# Substitutions in a minibinder against a Litoreibacter phasin domain protein

The binder covered a long, mostly helical surface of a phasin domain-containing protein from Litoreibacter. Nonpolar and aromatic side chains lined much of this surface, with polar and charged groups among them and a short loop at one end. All structures and binding outcomes described here were computed, and none was measured.

Target sequence: MTGKTTDKTQKTPEAPGLKAIQDVQQAGFKSASALGNAWAEALSNLGVEVFDFVAERVKEDVRTQHQLMHAKSLQEVQKIQGEFVQKALDQYSAETGRLVELSQAAMAKLPGTKIMPD

Starting binder, 70 residues: NEEEMEKIKKVVIEFWREIDSGLLAVIKKGIAAGENPDSVKSEFKDVISELEKTAEKRIKEVIEEEEEEN

Folding the sequences together gives this model.
């Protein structure tokens, strides 16, 4: 014996209201699409930053390989390797900070922040 | 010698690629997981340390192989 209360007064949508429900859903979809575009733009900014960073690392690799090609002793190789490692650590640490900033800026563009509709 | 040096340079170049790949993966994971920046930076040092040990071992193998040939 299940004590189920059936006297809840929760209203159900009328059949003639199906069109109104579809209109509300479509309006919500348009709003979500606008928010998705702002979010996609913020993600694009992150992608550009990562692309620029990878390009900078490739330039460092080329420069350092050029130095390595001219190395004539193990001591020179070890010096070049140490410089590469230190530069990589510095650049990746700075990139972490930049990606955090861009991620925070993207979060500020989400709905419920001070972003105004255009 | 030149052959030994060339083999060492190849190990170093491979190590450099592994550093960039490994550190980029750490950033991607850390940002996706919402890790704080200090934790991400600490992981960089761990990844570098592991890769350095591997590269040192490989370089020692190259040196020992070339000395044996002489």
């Amino acid at each position: 014996m299940t004590g189920k209360t059936t006297d809840k007064t929760q209203k159900t949508p009328e059949a003639p209201g199906l069109k109104a429900i579809q209109d509300v859903q479509q309006a919500g979809f348009k709003s979500a699409s606008a928010l998705g575009n702002a979010w996609a733009e913020a993600l694009s900014n992150l992608g550009v930053e990562v692309f620029d960073f990878v390009a900078e690392r490739v330039k460092e690799d080329v420069r350092t390989q050029h130095q390595l090609m001219h190395a004539k002793s193990l001591q020179e190789v070890q010096k070049i390797q140490g410089e590469f490692v230190q530069k990589a650590l510095d650049q990746y640490s700075a990139e972490t900070g930049r990606l955090v900033e861009l991620s925070q800026a993207a979060m500020a563009k989400l709905p419920g922040t001070k972003i105004m509709p255009d | 010698n030149e052959e030994e040096m060339e083999k060492i340079k190849k190990v170093v170049i491979e190590f450099w690629r592994e550093i960039d790949s490994g550190l980029l993966a750490v950033i991607k994971k850390g940002i996706a997981a919402g890790e704080n920046p200090d934790s991400v930076k600490s992981e960089f040092k761990d990844v570098i340390s592991e890769l350095e040990k591997t590269a040192e071992k490989r370089i020692k193998e190259v040196i020992e192989e070339e000395e044996e040939e002489n």

The binder's first helix ran from the target's loop at Ala71 and Ser73, past Phe84 and Tyr92, to Leu99. Its second helix lay against target Val85, Leu89, Ser93 and Thr96. Each design was made from, and compared with, the best one so far, called the parent sequence.

## 1. V40A

V40A was predicted to be highly unfavorable for binding. Binder Val40, in the second helix, rested on target Thr96, as did the alanine. Elsewhere, binder Ile13 lost contact with target Gln65, and binder Asp20 no longer packed against target Tyr92. The smaller side chain may have changed how the helices sat, although the local contact did not explain so large a loss.

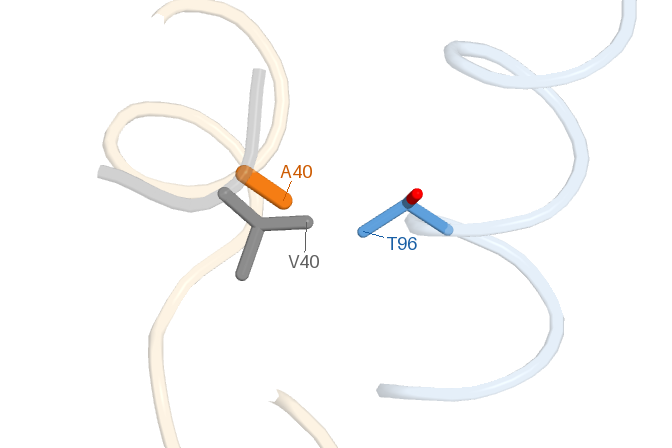
V40A beside target Thr96, with the old side chain in gray, the new one in orange and the target in blue. In every panel, a dashed line is a polar contact in that particular model; the description keeps to bonds found in a majority of the models.

## 2. I19V+L23D+E52P

In the I19V+L23D+E52P variant, predicted binding was far weaker than in the parent sequence. Binder Ile19 had leaned on target Phe84 and binder Leu23 on target Tyr92, while binder Glu52 only grazed target Val85. The variant could not be placed reliably. A charge at a nonpolar contact and a proline within a helix were both plausible causes, but neither was tested alone.

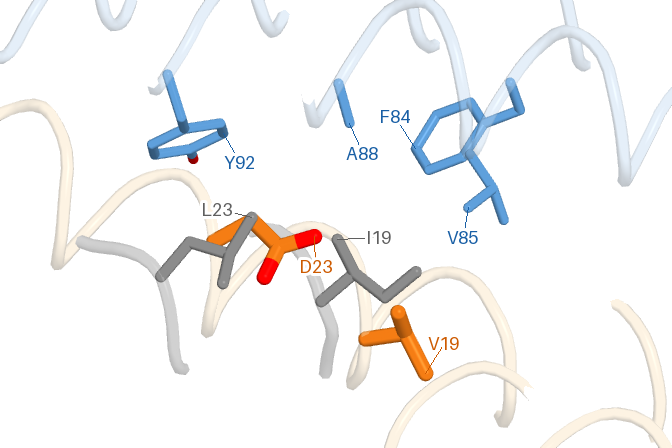
L23D and I19V, laid onto the parent's pose, near target Phe84, Val85, Ala88 and Tyr92.

## 3. I27M

With I27M, the binder was predicted to outperform the parent sequence. Binder Ile27, in the first helix, had touched target Tyr92 and Glu95. Methionine kept both and added Thr96 and Leu99, probably because its longer, unbranched chain could reach further along the target helix. This design became the parent sequence.

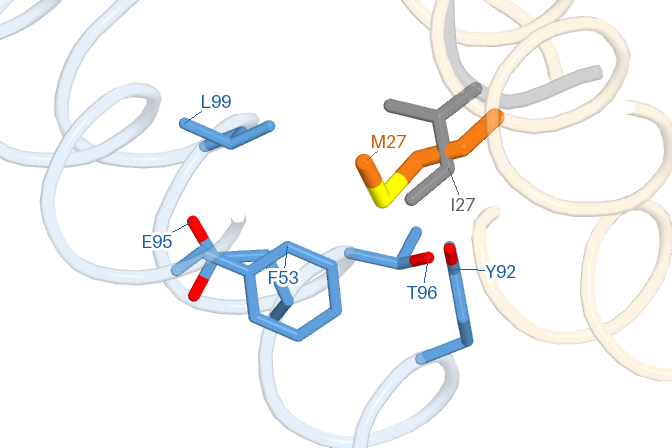
I27M among target Phe53, Tyr92, Glu95, Thr96 and Leu99.

## 4. M5N+I19F+L24A

Carrying M5N+I19F+L24A, the binder was expected to bind far more weakly than the parent sequence. Binder Met5, Ile19 and Leu24 had met target Ser73, Phe84 and Tyr92, respectively, and no dependable arrangement emerged for the variant. Lost nonpolar surface at positions 5 and 24, or crowding at 19, could have contributed.

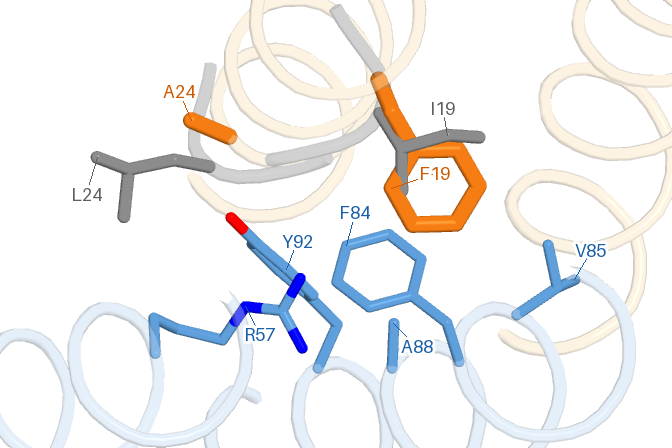
I19F and L24A near target Arg57, Phe84 and Tyr92.

## 5. I8F

The model suggested that I8F left affinity much lower than before. Binder Ile8 had sat against target Leu74, and phenylalanine reached Val77 as well. Binder Met5 also gained contact with Leu74, but binder Lys9 lost its hydrogen bond to the backbone of target Met69. The bulky ring may have displaced this end of the helix, so that extra contacts came with a poorer fit.

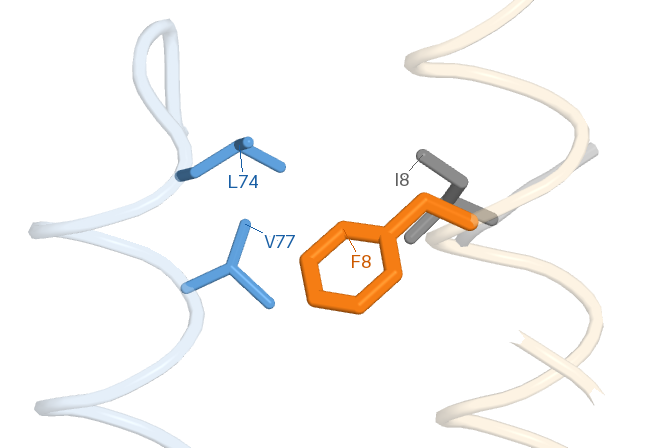
I8F beside target Leu74 and Val77.

## 6. D20R

D20R was computed to be unfavorable for binding. Binder Asp20 had formed a salt bridge with target Arg57 and hydrogen bonds with target Tyr92, despite lying near the like charge of target Asp61. Arginine merely brushed Asp61 and Tyr92, and binder Met27 lost target Leu99. Relieving the repulsion apparently did not repay the loss of that polar network.

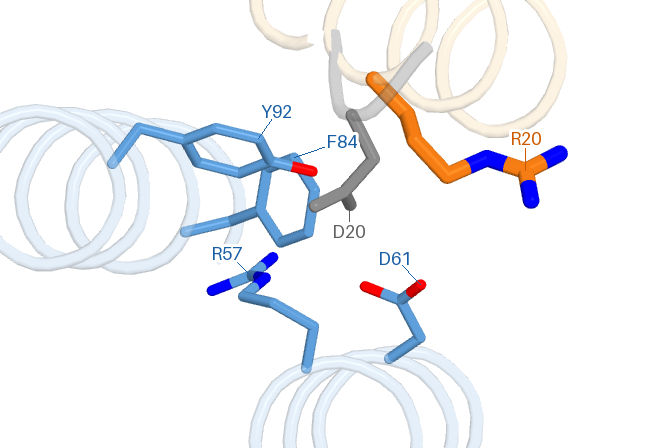
D20R near target Arg57, Asp61, Phe84 and Tyr92.

## 7. I13V

In the I13V variant, modelled binding was about as strong as in the parent sequence. Binder Ile13 had contacted target Leu68, whereas valine contacted Gln65. One contact seemingly made up for the other, and the substitution was not kept.

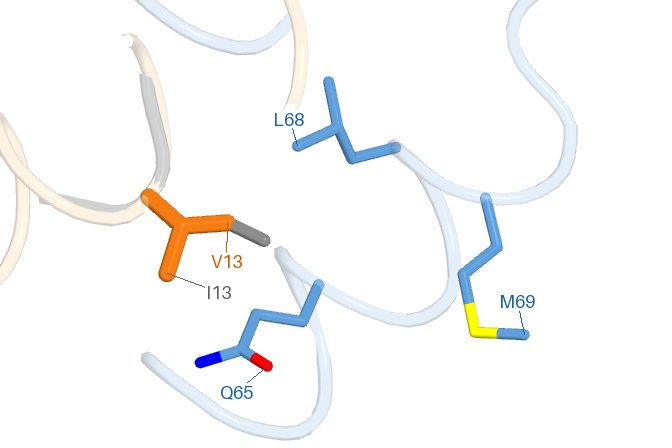
I13V beside target Gln65, Leu68 and Met69.

## 8. N36S

With N36S, the binder was predicted to perform much like the parent sequence. Position 36 lay in a binder loop, where neither asparagine nor serine made lasting contact with the target. That probably explained the indifference, and the parent sequence was retained.

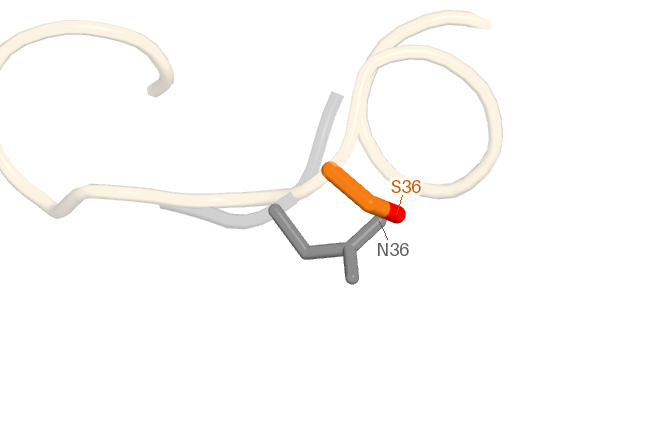
N36S, with no target residue close enough to be drawn.

## 9. I8L+D20S+M27F

Carrying I8L+D20S+M27F, the design was expected to be a far weaker binder than the parent sequence. Binder Ile8 had touched target Leu74, binder Asp20 had bonded to target Arg57 and Tyr92, and binder Met27 had covered the patch from Tyr92 to Leu99. The variant's position on the target was uncertain. Serine could not have preserved the salt bridge, but its share of the loss was unknown.

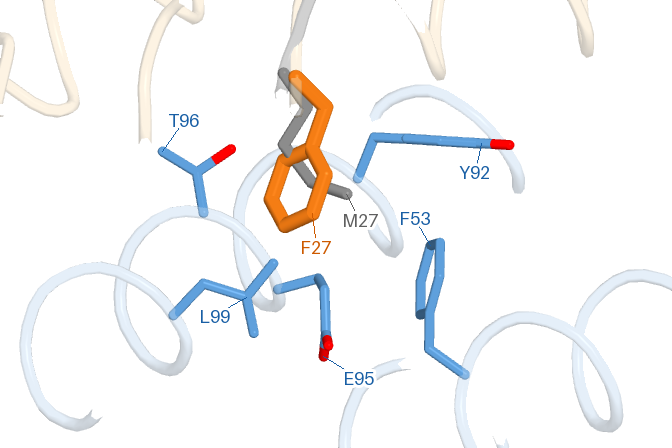
M27F, laid onto the parent's pose, near target Phe53, Tyr92, Glu95, Thr96 and Leu99.

## 10. K41Y+K45F+E52S

The model suggested that K41Y+K45F+E52S lowered affinity. In the binder's second helix, position 41 switched from target Ser93 to Leu89, while Phe45 only skimmed Leu89, on which lysine had rested. Binder position 52 lost its faint contact with target Val85, and binder Pro37 gained target Gly97. The rings may have fitted less well than the flexible lysine chains, though removing the three charges could also have mattered.

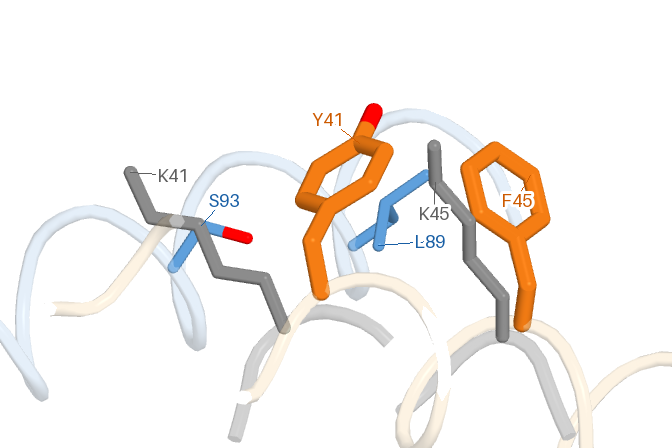
K41Y and K45F beside target Leu89 and Ser93.

## 11. L24F+I31V+A55M

L24F+I31V+A55M was predicted to be favorable for binding. Binder Phe24 kept leucine's contact with target Tyr92 and added Val50. Binder Val31 met target Thr96, Leu99 and Val100, where isoleucine had met only Leu99. Binder Met55 reached target Gln81, whereas alanine had lacked a regular partner.

Elsewhere, binder Trp16 gained a hydrogen bond to Gln81 and binder Met27 reached target Phe53, while binder Phe15 lost target Gln81 and Val85. Broader nonpolar coverage probably helped, but no single substitution could be credited. All three joined I27M in the parent sequence.

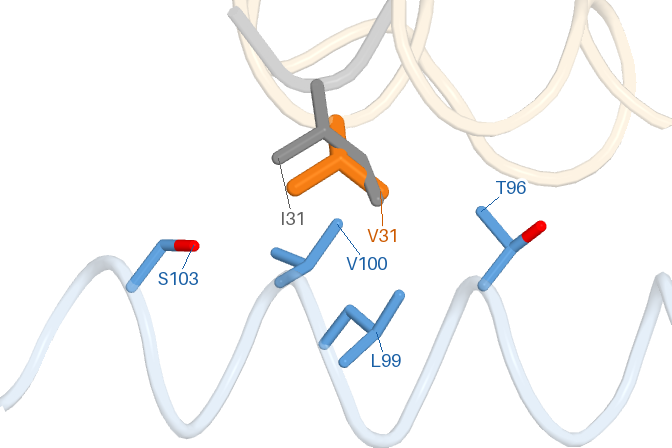
I31V among target Thr96, Leu99, Val100 and Ser103.

## 12. V40I

In the V40I variant, computed binding roughly matched that of the parent sequence. Isoleucine kept valine's contact with target Thr96, and binder Pro37 gained target Gly97. Together with V40A, this suggested that the position needed about the bulk of valine and gained little from more. Val40 was retained.

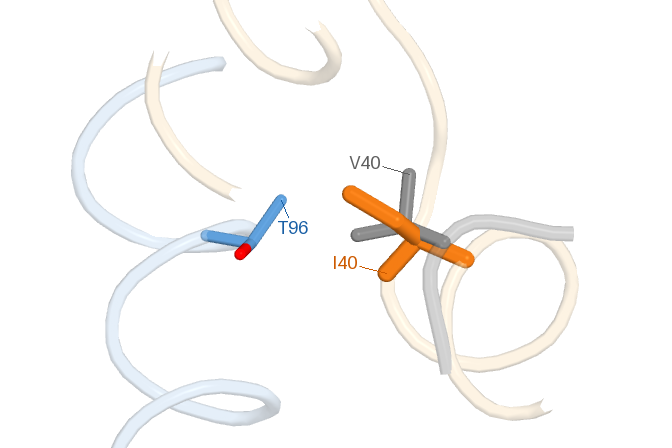
V40I beside target Thr96.

## 13. I13S+M27F+V31I

With I13S+M27F+V31I, the binder was predicted to underperform the parent sequence. Binder position 13 exchanged packing against target Gln65 and Leu68 for a hydrogen bond to Gln65. Binder Phe27 kept all of methionine's partners, while binder Ile31 lost target Thr96 and Val100 and held only Leu99. Reduced packing may have outweighed the new hydrogen bonds, which included one from binder Glu52 to target Gln81.

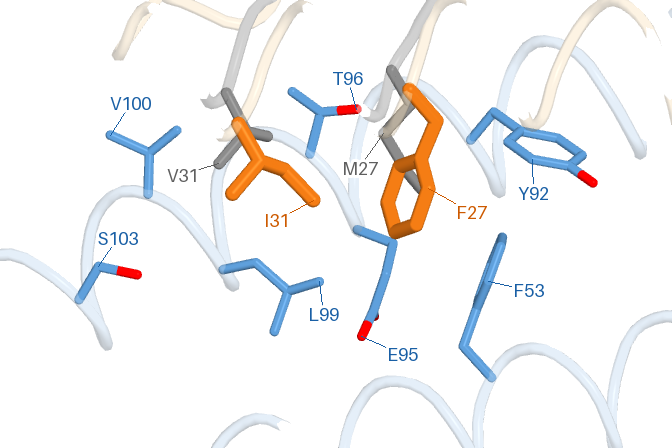
M27F and V31I near target Phe53, Tyr92, Thr96, Leu99 and Val100.

## 14. W16N+F44T+E52L

Carrying W16N+F44T+E52L, the binder was expected to bind more weakly than the parent sequence. Binder Trp16 had spanned target Thr64, Gln65, Leu68, Ile80, Gln81 and Phe84. Asparagine kept only the Phe84 contact and a hydrogen bond to Gln81. Binder Phe44 had covered target Leu89, Tyr92 and Ser93, but threonine reached only Leu89.

Binder Leu52 lost glutamate's marginal contacts with target Gln81 and Val85. Removing two large rings probably left gaps, which new contacts from binder Met5 and Val12 to target Leu74 and Gln81, respectively, did not offset.

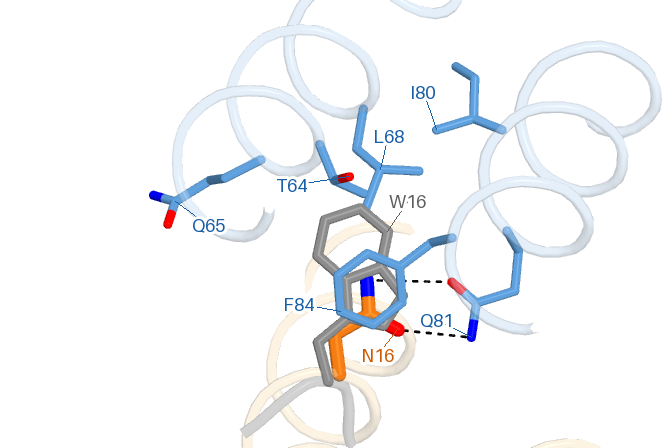
W16N among target Thr64, Gln65, Leu68, Ile80, Gln81 and Phe84.

## 15. K9H+W16Q+D20Y

The model suggested that K9H+W16Q+D20Y left affinity far lower than before. Binder Lys9 had hydrogen-bonded to the backbone of target Leu68, Met69 and Ala71, at a helix end, where exposed carbonyls generally suit a positive amine. Histidine held only Leu68. Binder Gln16 retained just Thr64 and Phe84 of tryptophan's target partners. Binder Tyr20 lay against target Arg57, without the salt bridge or the bonds to Tyr92. Weakening three anchors together plausibly explained the size of the loss.

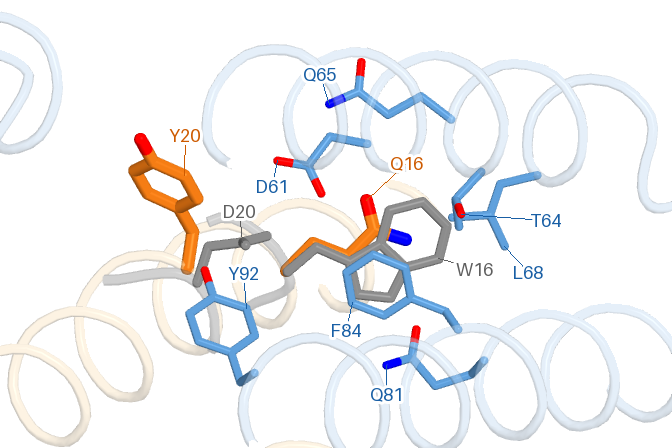
W16Q and D20Y near target Asp61, Thr64, Gln81, Phe84 and Tyr92.

## 16. I19S+L23F+K45L

I19S+L23F+K45L was computed to be unfavorable for binding. Binder Ser19 scarcely reached target Phe84, which isoleucine had covered. Binder Phe23 added target Leu89 to leucine's contacts with Ala88 and Tyr92, and binder Leu45 rested on Leu89 as lysine had. Poorer packing against Phe84 was a plausible cause, but it was not isolated.

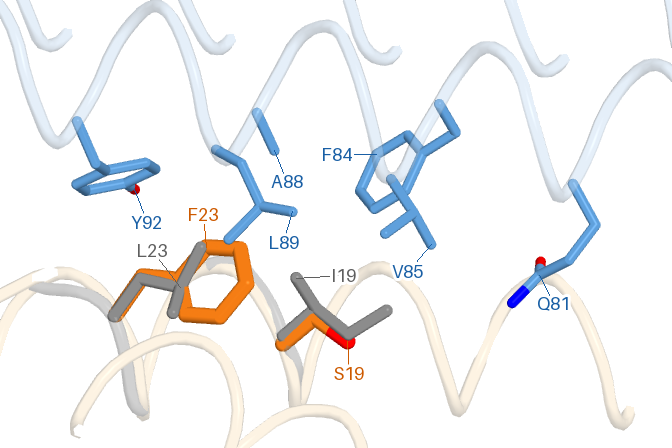
L23F and I19S near target Phe84, Ala88, Leu89 and Tyr92.

## The final design and what the target favored

Design 11, carrying L24F+I27M+I31V+A55M, was the best overall. It was predicted to bind far better than the starting binder, and its interface was modelled with confidence.

Final sequence: NEEEMEKIKKVVIEFWREIDSGLFAVMKKGVAAGENPDSVKSEFKDVISELEKTMEKRIKEVIEEEEEEN

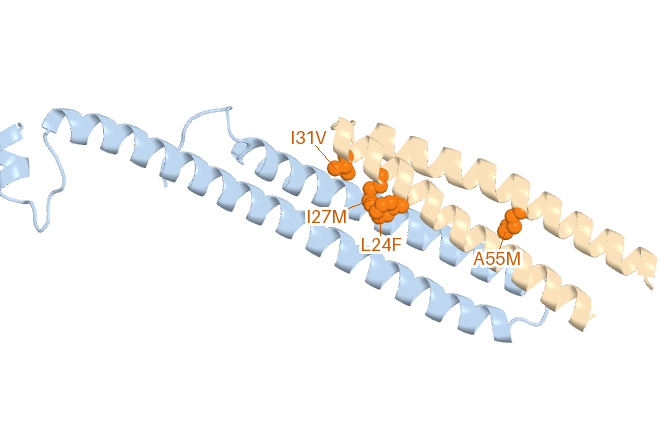
The final complex, with the target in pale blue, the binder in pale orange and the side chains that differ from the start as orange spheres.

The predictions favored a long nonpolar face with two polar anchors: binder Lys9 at the target's helix end around Met69, and binder Asp20 against target Arg57 and Tyr92. Between them, they favored a large aromatic at binder position 16 and isoleucine at 19, both against target Phe84. Around target Tyr92 and on toward Val100, the preferred binder combination was Leu23, Phe24, a flexible Met27, a compact Val31 and Phe44, with valine or isoleucine at 40. Binder Met55 added cover at target Gln81. Of the retained substitutions, only I27M was assessed alone.

The predictions argued against a ring at binder position 8, arginine at 20 and alanine at 40. Less directly, the combined designs argued against small polar or charged side chains at packing positions 13, 16, 19, 23 and 44, and against proline in the second helix. They favored extending nonpolar contact while keeping the existing packing and polar anchors intact.